# Side-chain swaps in a minibinder against a MarR family regulator

The target is a MarR family transcriptional regulator from Alphaproteobacteria.

Target sequence: MSTPKQELLAPPLRLSDYLPYHLTVAANAVSNLIGGAYRARFGLTVWQWRVLCTLGAEGAMTAQDVVALSAMDKVTVSRAIQGLRQRGLVSRVKSKADARAFDLHLTAHGRTTYQEIAPVALSYQDQILDDLSPEERRMLLELLRKVCVKARQLAPDE

Starting binder sequence: QRFGLTSGDAARIEPAAPLFFQGRTPGDTNEDLDYSDEDLERRAELASKDLSPKERRFFRALYEAFMRDDDKLAFSLQTELAEAAAQ

Structure prediction before any mutation:
Amino acid sequence: MSTPKQELLAPPLRLSDYLPYHLTVAANAVSNLIGGAYRARFGLTVWQWRVLCTLGAEGAMTAQDVVALSAMDKVTVSRAIQGLRQRGLVSRVKSKADARAFDLHLTAHGRTTYQEIAPVALSYQDQILDDLSPEERRMLLELLRKVCVKARQLAPDE
Amino acid sequence: QRFGLTSGDAARIEPAAPLFFQGRTPGDTNEDLDYSDEDLERRAELASKDLSPKERRFFRALYEAFMRDDDKLAFSLQTELAEAAAQ
């Protein structure tokens, strides 16, 4: 049939050489392991943890700011914030800069929770990266950032 | 391999996820991003309206895992979709 000849006209896609496959698998494996820092003990999802990190590192901001800073989409951020508010870890106040919006911030309980999880999560990160040199760790982060920037530049709706 | 997706199935499913998570809706001017469960169900229906029954079943499983905060299952389903897309 013609399928084998058509495949020979273009190189076959191989998973071992396909970046999106490797990114998906690595992200899931790393996130599942680091999830041990927050999932069982605190009942948090990875998405809720990322919102805590964003607010913990950057301070109060709007939900749109969380979208911009966390690399998460609007629906995921919305859902995570709702869960964190239900748990009493995040609250909101009307924004001084925009009366149509609220600033989100960690409650005292949210700050304590963030401070308890962060060292455990960083310890898992150190363990995951143990076989990499300091230069390799720095380069990995830089290369991932470069790929993300390029993908956003090429996105049709950006 | 929960759904046995082909690469053709994946090609039709992959655009539906961004339509749900990042797609434009009439309510996207909400600075709070405070979507109700009803709003999210409506967005999920819209995002999946053109999928076949098999493709919709997969999309529905992903949406339901997300809505009940089952991030491990959501990641597993995303991996299955990525594997199928690469075939």

Every structure and outcome here is computed, and none rests on a binding measurement.

## Step 1: Asn30Gln, Leu40Thr, Asp71Pro, Glu83Asp

Binder Asn30 grazes target Gln64, while Leu40 and Glu83 rest on target Val75 and Tyr21. Binder Asp71 forms a salt bridge with target Arg39, lies against Thr45, Val46 and Trp47, and hydrogen-bonds to the Val46 backbone.

With these swaps, the binder is predicted to bind far less avidly than the starting design, which remains the incumbent. No reliable pose emerges. Proline cannot supply the aspartate's polar bonds, making it a plausible culprit.

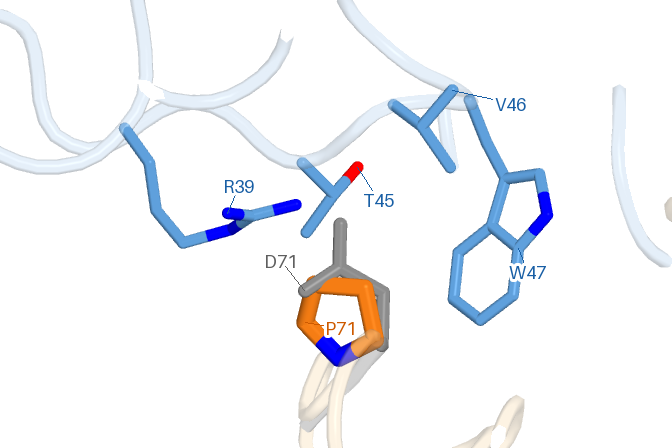
Asp71Pro overlaid on the earlier pose near target Arg39, Thr45, Val46 and Trp47, with the old side chain gray, the new one orange and target residues blue. Dashes in these pictures mark polar contacts in a single prediction; the text goes by what most predictions agree on, which may be fewer bonds.

## Step 2: Gln22Tyr, Tyr35Phe, Asp71Ala, Ala74Tyr

Binder Gln22 and Ala74 touch target Asp73 and Trp47, and Asp71 pairs with target Arg39. Binder Tyr35 lies on target Val75 and Ser78, its backbone bonding to Ser78 and Gln82.

These swaps are expected to leave the binder binding less tightly, so the incumbent stands. The pose is uncertain, but losing the carboxylate at position 71 may again matter.

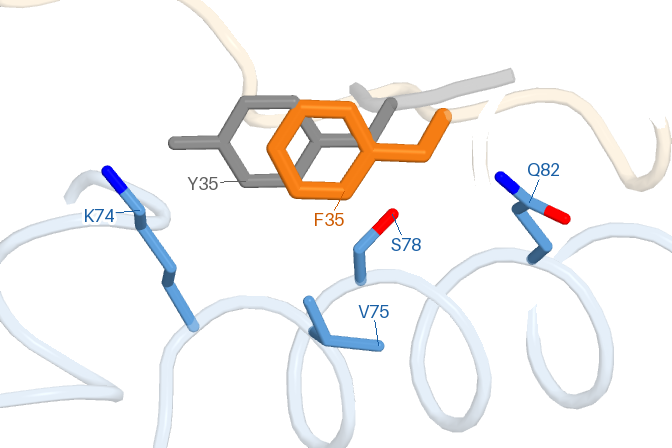
Tyr35Phe beside target Lys74, Val75, Ser78 and Gln82.

## Step 3: Asp32Trp, Leu33Phe, Tyr35Asn, Ala86Trp

In the binder's loop, Asp32 engages target Arg92 and Phe102, Leu33 nestles against target Ala63, Gln64 and Lys74, and Tyr35 covers target Val75 and Ser78. Binder Ala86 meets target Tyr18.

Predicted binding deteriorates sharply, and the swaps are discarded. The model finds no convincing arrangement. Extra bulk and a lost salt bridge could both unsettle the loop.

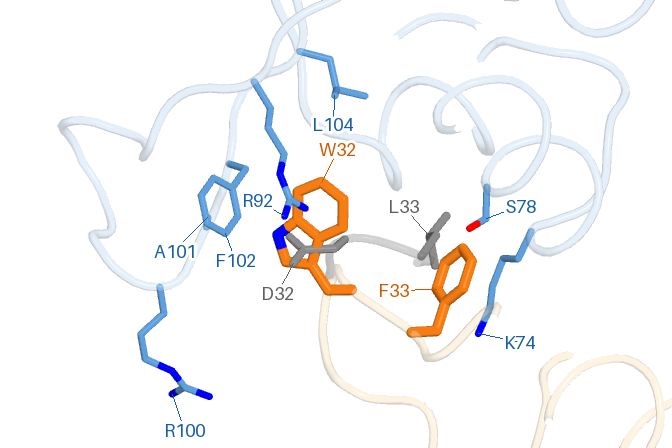
Asp32Trp and Leu33Phe near target Lys74, Ser78, Arg92 and Phe102.

## Step 4: Thr25Ile, Glu31Pro, Thr79Asn

Binder Thr25 has no stable partner, Glu31 brushes target Gln64 and Arg100, and Thr79 hydrogen-bonds to target Asn28.

For predicted binding, the swaps are essentially inconsequential, and the incumbent stays. Ile25 and Pro31 remain peripheral, while Asn79 only skims target Thr24 and Asn28. Gains elsewhere, including a salt bridge from binder Arg24 to target Glu158, may offset hydrogen bonds lost by binder Asp34 and Tyr35.

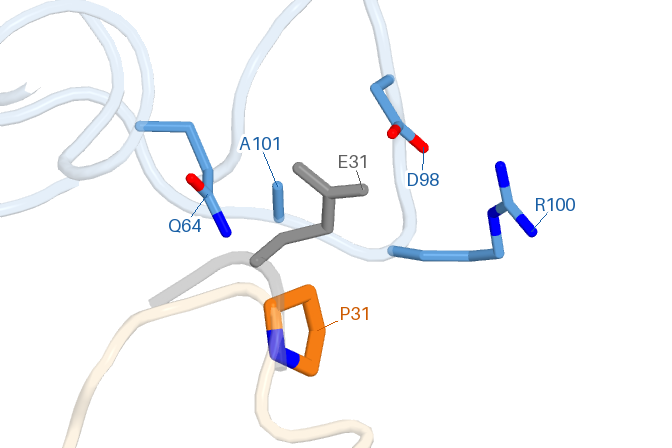
Glu31Pro near target Gln64, Asp98, Arg100 and Ala101.

## Step 5: Phe21Trp, Phe75Asn

Binder Phe21 sits on target Asp73 and Val75, and binder Phe75 on target Asn28 and Ser31.

The pair strengthens predicted binding and gives a new incumbent. Trp21 keeps the same partners, whereas Asn75 makes only glancing contact with target Val46 and Trp47. The larger ring may cover target Val75 better, but the contacts do not clearly explain the gain.

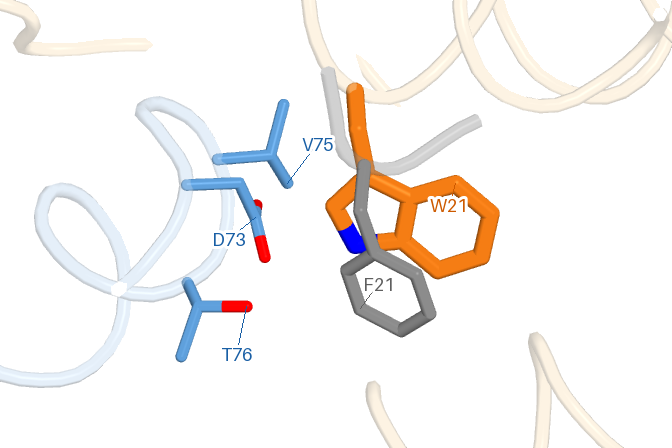
Phe21Trp against target Asp73, Val75 and Thr76.

## Step 6: Gln22Glu, Ala74Met

Binder Gln22 now only grazes target Asp73 and Lys74, while Ala74 rests on target Trp47.

With these swaps in place, the binder is predicted to fall far below the incumbent, which is retained. No dependable pose results. Glutamate could be repelled by target Asp73, though the two swaps cannot be separated here.

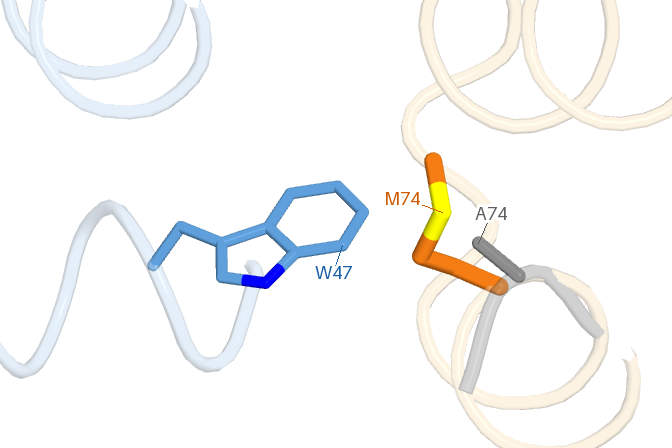
Ala74Met overlaid on the earlier pose beside target Trp47.

## Step 7: Trp21Arg, Leu33Gln, Tyr35Gln, Lys72Asp

Binder Trp21 and Tyr35 both contact target Val75, Leu33 fits against target Ala63, Gln64 and Lys74, and Lys72 leans on target Arg39.

With these swaps, the binder is expected to bind much less avidly, and they are dropped. Its placement is unresolved. Replacing rings and a leucine with polar side chains probably strips away hydrophobic packing.

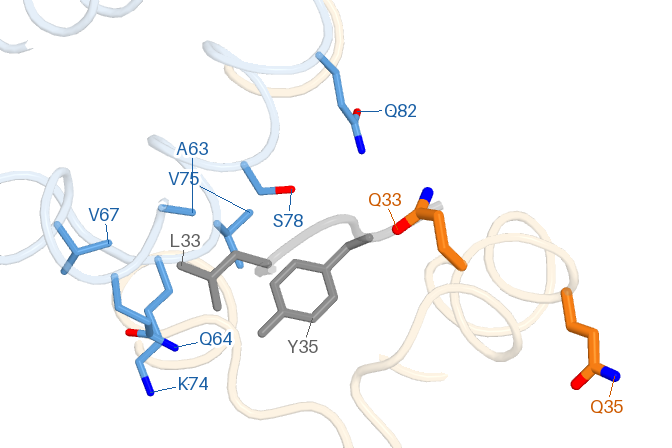
Leu33Gln and Tyr35Gln overlaid on the earlier pose near target Ala63, Gln64, Val75 and Ser78.

## Step 8: Leu40Phe, Phe66Trp, Asp69Gly, Lys72Tyr

Binder Leu40 touches target Val75 and Arg79, and Phe66 sits among target Trp47, Val75, Thr76 and Arg79. Binder Asp69 and Lys72 meet target Thr45 and Arg39, respectively.

As modelled, the swaps leave the binder binding far less tightly, so the incumbent holds. No trustworthy complex forms. Enlarging both residues 40 and 66 may overfill the space around target Val75.

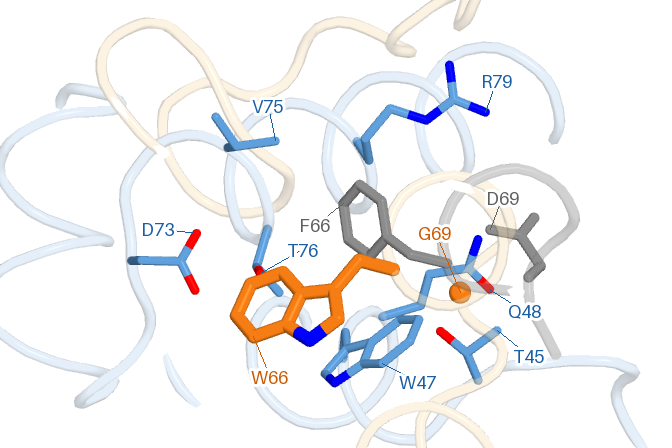
Phe66Trp and Asp69Gly overlaid on the earlier pose near target Thr45, Trp47, Val75, Thr76 and Arg79.

## Step 9: Asp34Asn, Met67Tyr

Binder Asp34 hydrogen-bonds to target Gln82 and forms a salt bridge with Arg92. Binder Met67 lies along target Arg79 and bonds to it through its backbone.

Computed binding deteriorates greatly, and neither swap is kept. The pose is again doubtful. Asparagine gives up the charge that complements Arg92, and tyrosine may fit Arg79 less well than flexible methionine.

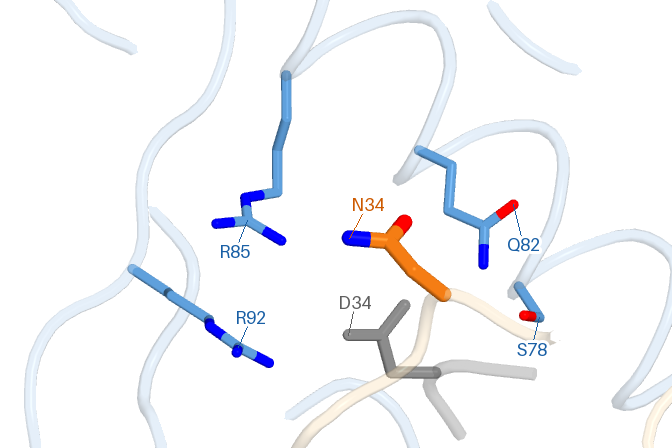
Asp34Asn overlaid on the earlier pose near target Ser78, Gln82, Arg85 and Arg92.

## Step 10: Trp21Phe, Gln22Glu, Thr79Asn

Binder Trp21 rests on target Asp73 and Val75. Binder Gln22 lightly touches target Asp73 and Lys74, as Thr79 does target Thr24 and Asn28.

For predicted binding, the combination is very harmful, and the incumbent remains. No credible pose appears. Gln22Glu is shared with step 6, which strengthens the suspicion that an acid beside target Asp73 is unfavorable.

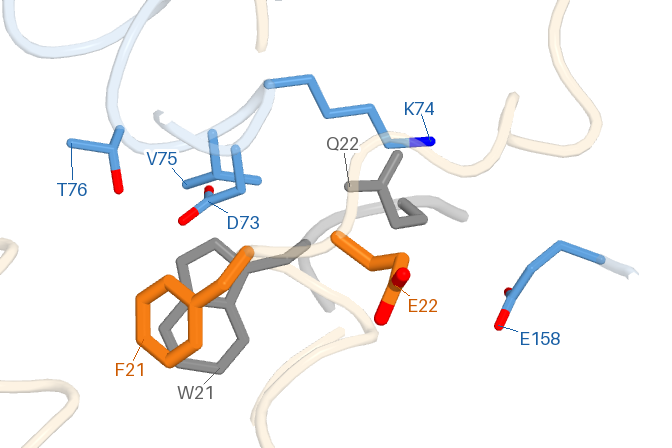
Trp21Phe and Gln22Glu near target Asp73, Lys74, Val75 and Thr76.

## Step 11: Pro18Phe, Ala74Met, Asn75Phe

Binder Pro18 has no lasting target contact, Ala74 touches target Trp47, and Asn75 skims target Val46 and Trp47.

These swaps strengthen predicted binding, and the variant becomes the incumbent. Phe18 stays clear of the target, Met74 lies on Trp47, and the restored Phe75 reaches target Ser31, Asn32 and Val46. Binder Gln22 also gains a hydrogen bond to target Asp73. More nonpolar packing around Val46 and Trp47 may help, although Phe75 is not essential, given step 5. Methionine's acceptance here further implicates Gln22Glu in step 6.

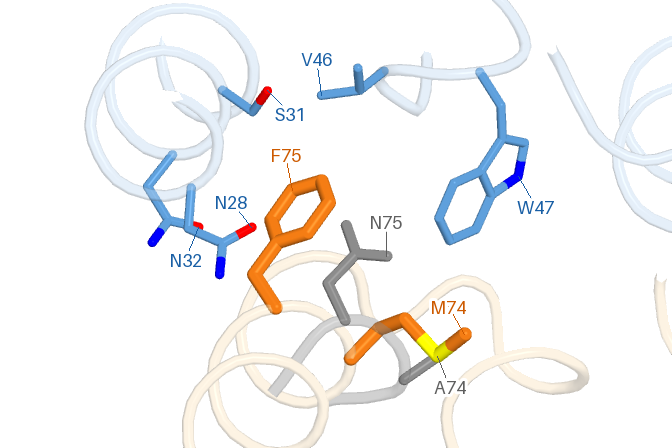
Asn75Phe and Ala74Met against target Asn28, Ser31, Asn32, Val46 and Trp47.

## Step 12: Trp21Phe, Tyr35Leu, Met74Tyr, Ala86Leu

Binder Trp21 covers target Asp73 and Val75, with backbone bonds to Lys74 and Val75. Binder Tyr35 rests on target Val75 and Ser78, Met74 on target Trp47, and Ala86 grazes target Leu13 and Leu15.

With these swaps in place, the binder is expected to underperform the incumbent and is set aside. Phe21, Leu35 and Tyr74 keep their packing partners, and Leu86 settles on target Leu15 and Tyr21. The hydrogen bonds of binder residues 21 and 22 disappear, and binder Arg43 nears the like-charged target Lys74. Either change might cost something, but the cause is unclear.

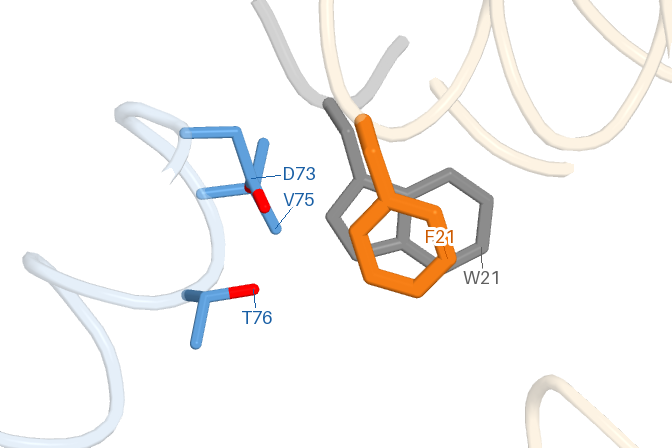
Trp21Phe beside target Asp73, Val75 and Thr76.

## Step 13: Pro15Ala, Trp21Phe, Arg24Lys, Thr79Asn

Binder Pro15 makes no regular target contact, and Trp21 packs and backbone-bonds around target Val75. Binder Arg24 pairs with target Glu158, and Thr79 hydrogen-bonds to target Asn28.

With these swaps, the binder is predicted to bind more avidly, and it becomes the incumbent. Ala15 remains uninvolved, Phe21 keeps the packing, and Asn79 preserves the bond to Asn28. Lys24 gives up Glu158 and brushes target Lys74, which gains a backbone hydrogen bond from binder Gly23 and a salt bridge with binder Asp28.

The lost hydrogen bonds and Arg43 proximity of step 12 recur, so they hardly explain that result alone. The new Asp28 salt bridge may contribute to this gain, but no single swap can be credited.

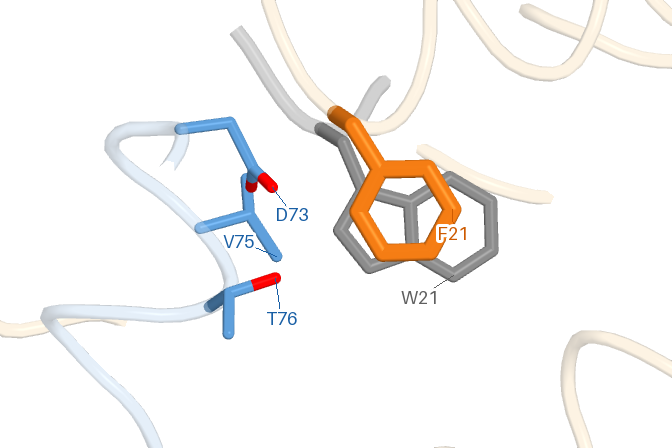
Trp21Phe next to target Asp73, Val75 and Thr76.

## Step 14: Asp69Arg, Phe75Trp, Ala82Val

Binder Asp69 touches target Thr45 and forms a salt bridge with target Arg79. Binder Phe75 spreads over target Asn28, Ser31, Asn32 and Val46, and Ala82 meets target Thr24.

The swaps are predicted to leave the binder binding much less tightly, and they are rejected. Arg69 now faces a like charge in target Arg79. Trp75 and Val82 make only faint contacts, and binder Asn79 loses its bond to target Asn28. Repulsion and excess bulk that displaces the helix are both plausible causes.

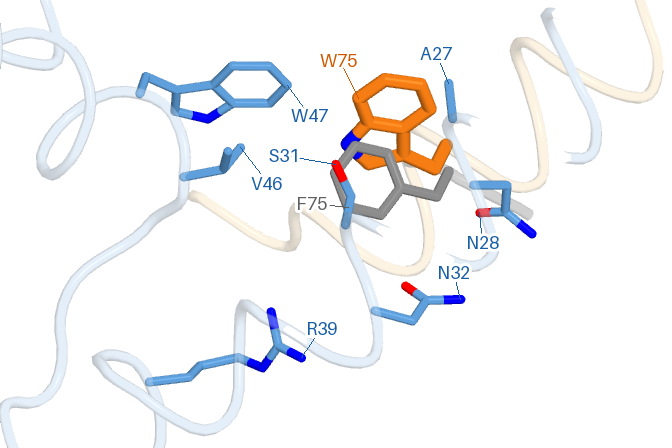
Phe75Trp near target Ala27, Asn28, Ser31, Asn32 and Val46.

## Step 15: Leu33Phe, Tyr35Val, Asp71Glu

Binder Leu33 fits against target Ala63, Gln64 and Lys74, Tyr35 covers target Val75 and Ser78, and both bond to Ser78 through their backbones. Binder Asp71 grips target Arg39 and the Val46 backbone.

Predicted binding deteriorates, leaving the incumbent in place. Glu71 retains the aspartate's contacts, but Phe33 merely grazes target Ser78 and Gln82, and Val35 keeps only a backbone bond to Gln82. Binder Asp69 also loses its salt bridge. Poorer loop packing is the likeliest explanation.

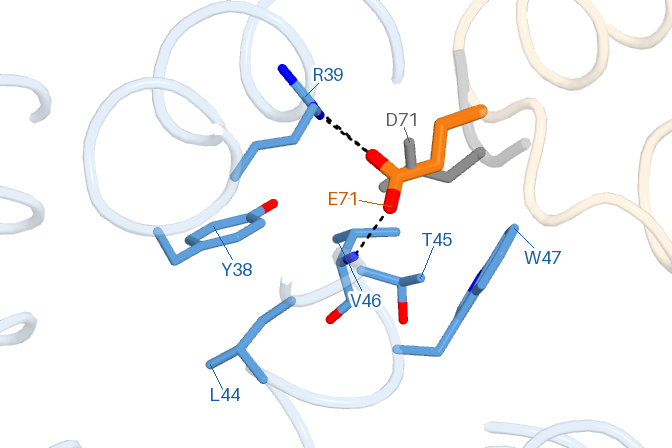
Asp71Glu beside target Arg39, Thr45, Val46 and Trp47.

## The resulting design

The best design comes from step 13: QRFGLTSGDAARIEAAAFLFFQGKTPGDTNEDLDYSDEDLERRAELASKDLSPKERRFFRALYEAFMRDDDKLMFSLQNELAEAAAQ

It differs from the start by Pro15Ala, Pro18Phe, Arg24Lys, Ala74Met and Thr79Asn, with positions 21 and 75 back at phenylalanine. Its modelled interface is confident, and its predicted binding is far better than the starting design's.

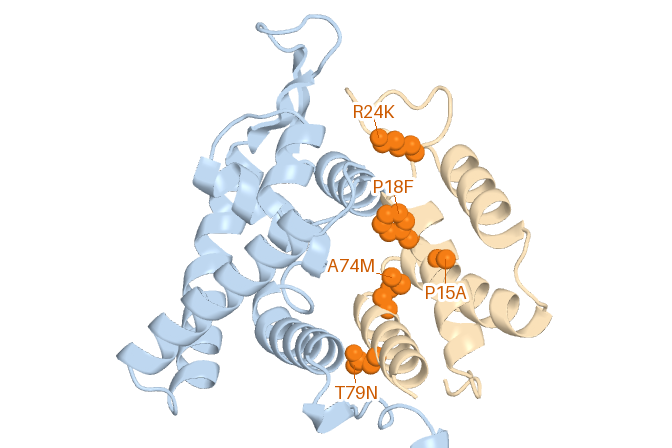
The final complex, with the target pale blue, the binder pale orange and side chains that differ from the start as orange spheres.

## What this target wants from a binder

Because swaps always came in groups, preferences at single positions are inferences. The predictions favor nonpolar packing around target Val75, supplied by binder Phe20, Tyr35, Leu40, Phe66 and either phenylalanine or tryptophan at 21. They also favor leucine at binder position 33, against target Ala63 and Gln64. Binder Met74 and Phe75 suit the patch around target Val46 and Trp47, while threonine or asparagine at 79 can bond to target Asn28.

The target's basic residues appear to want acidic partners: binder Asp71 for Arg39, Asp37 and Asp69 for Arg79, Asp34 for Arg92, and Asp28 for Lys74. The predictions argue against removing the charge at binder positions 34, 69 or 71, placing an acid at 22, replacing Leu33 or Tyr35, and enlarging the side chains at 40, 66 or 75.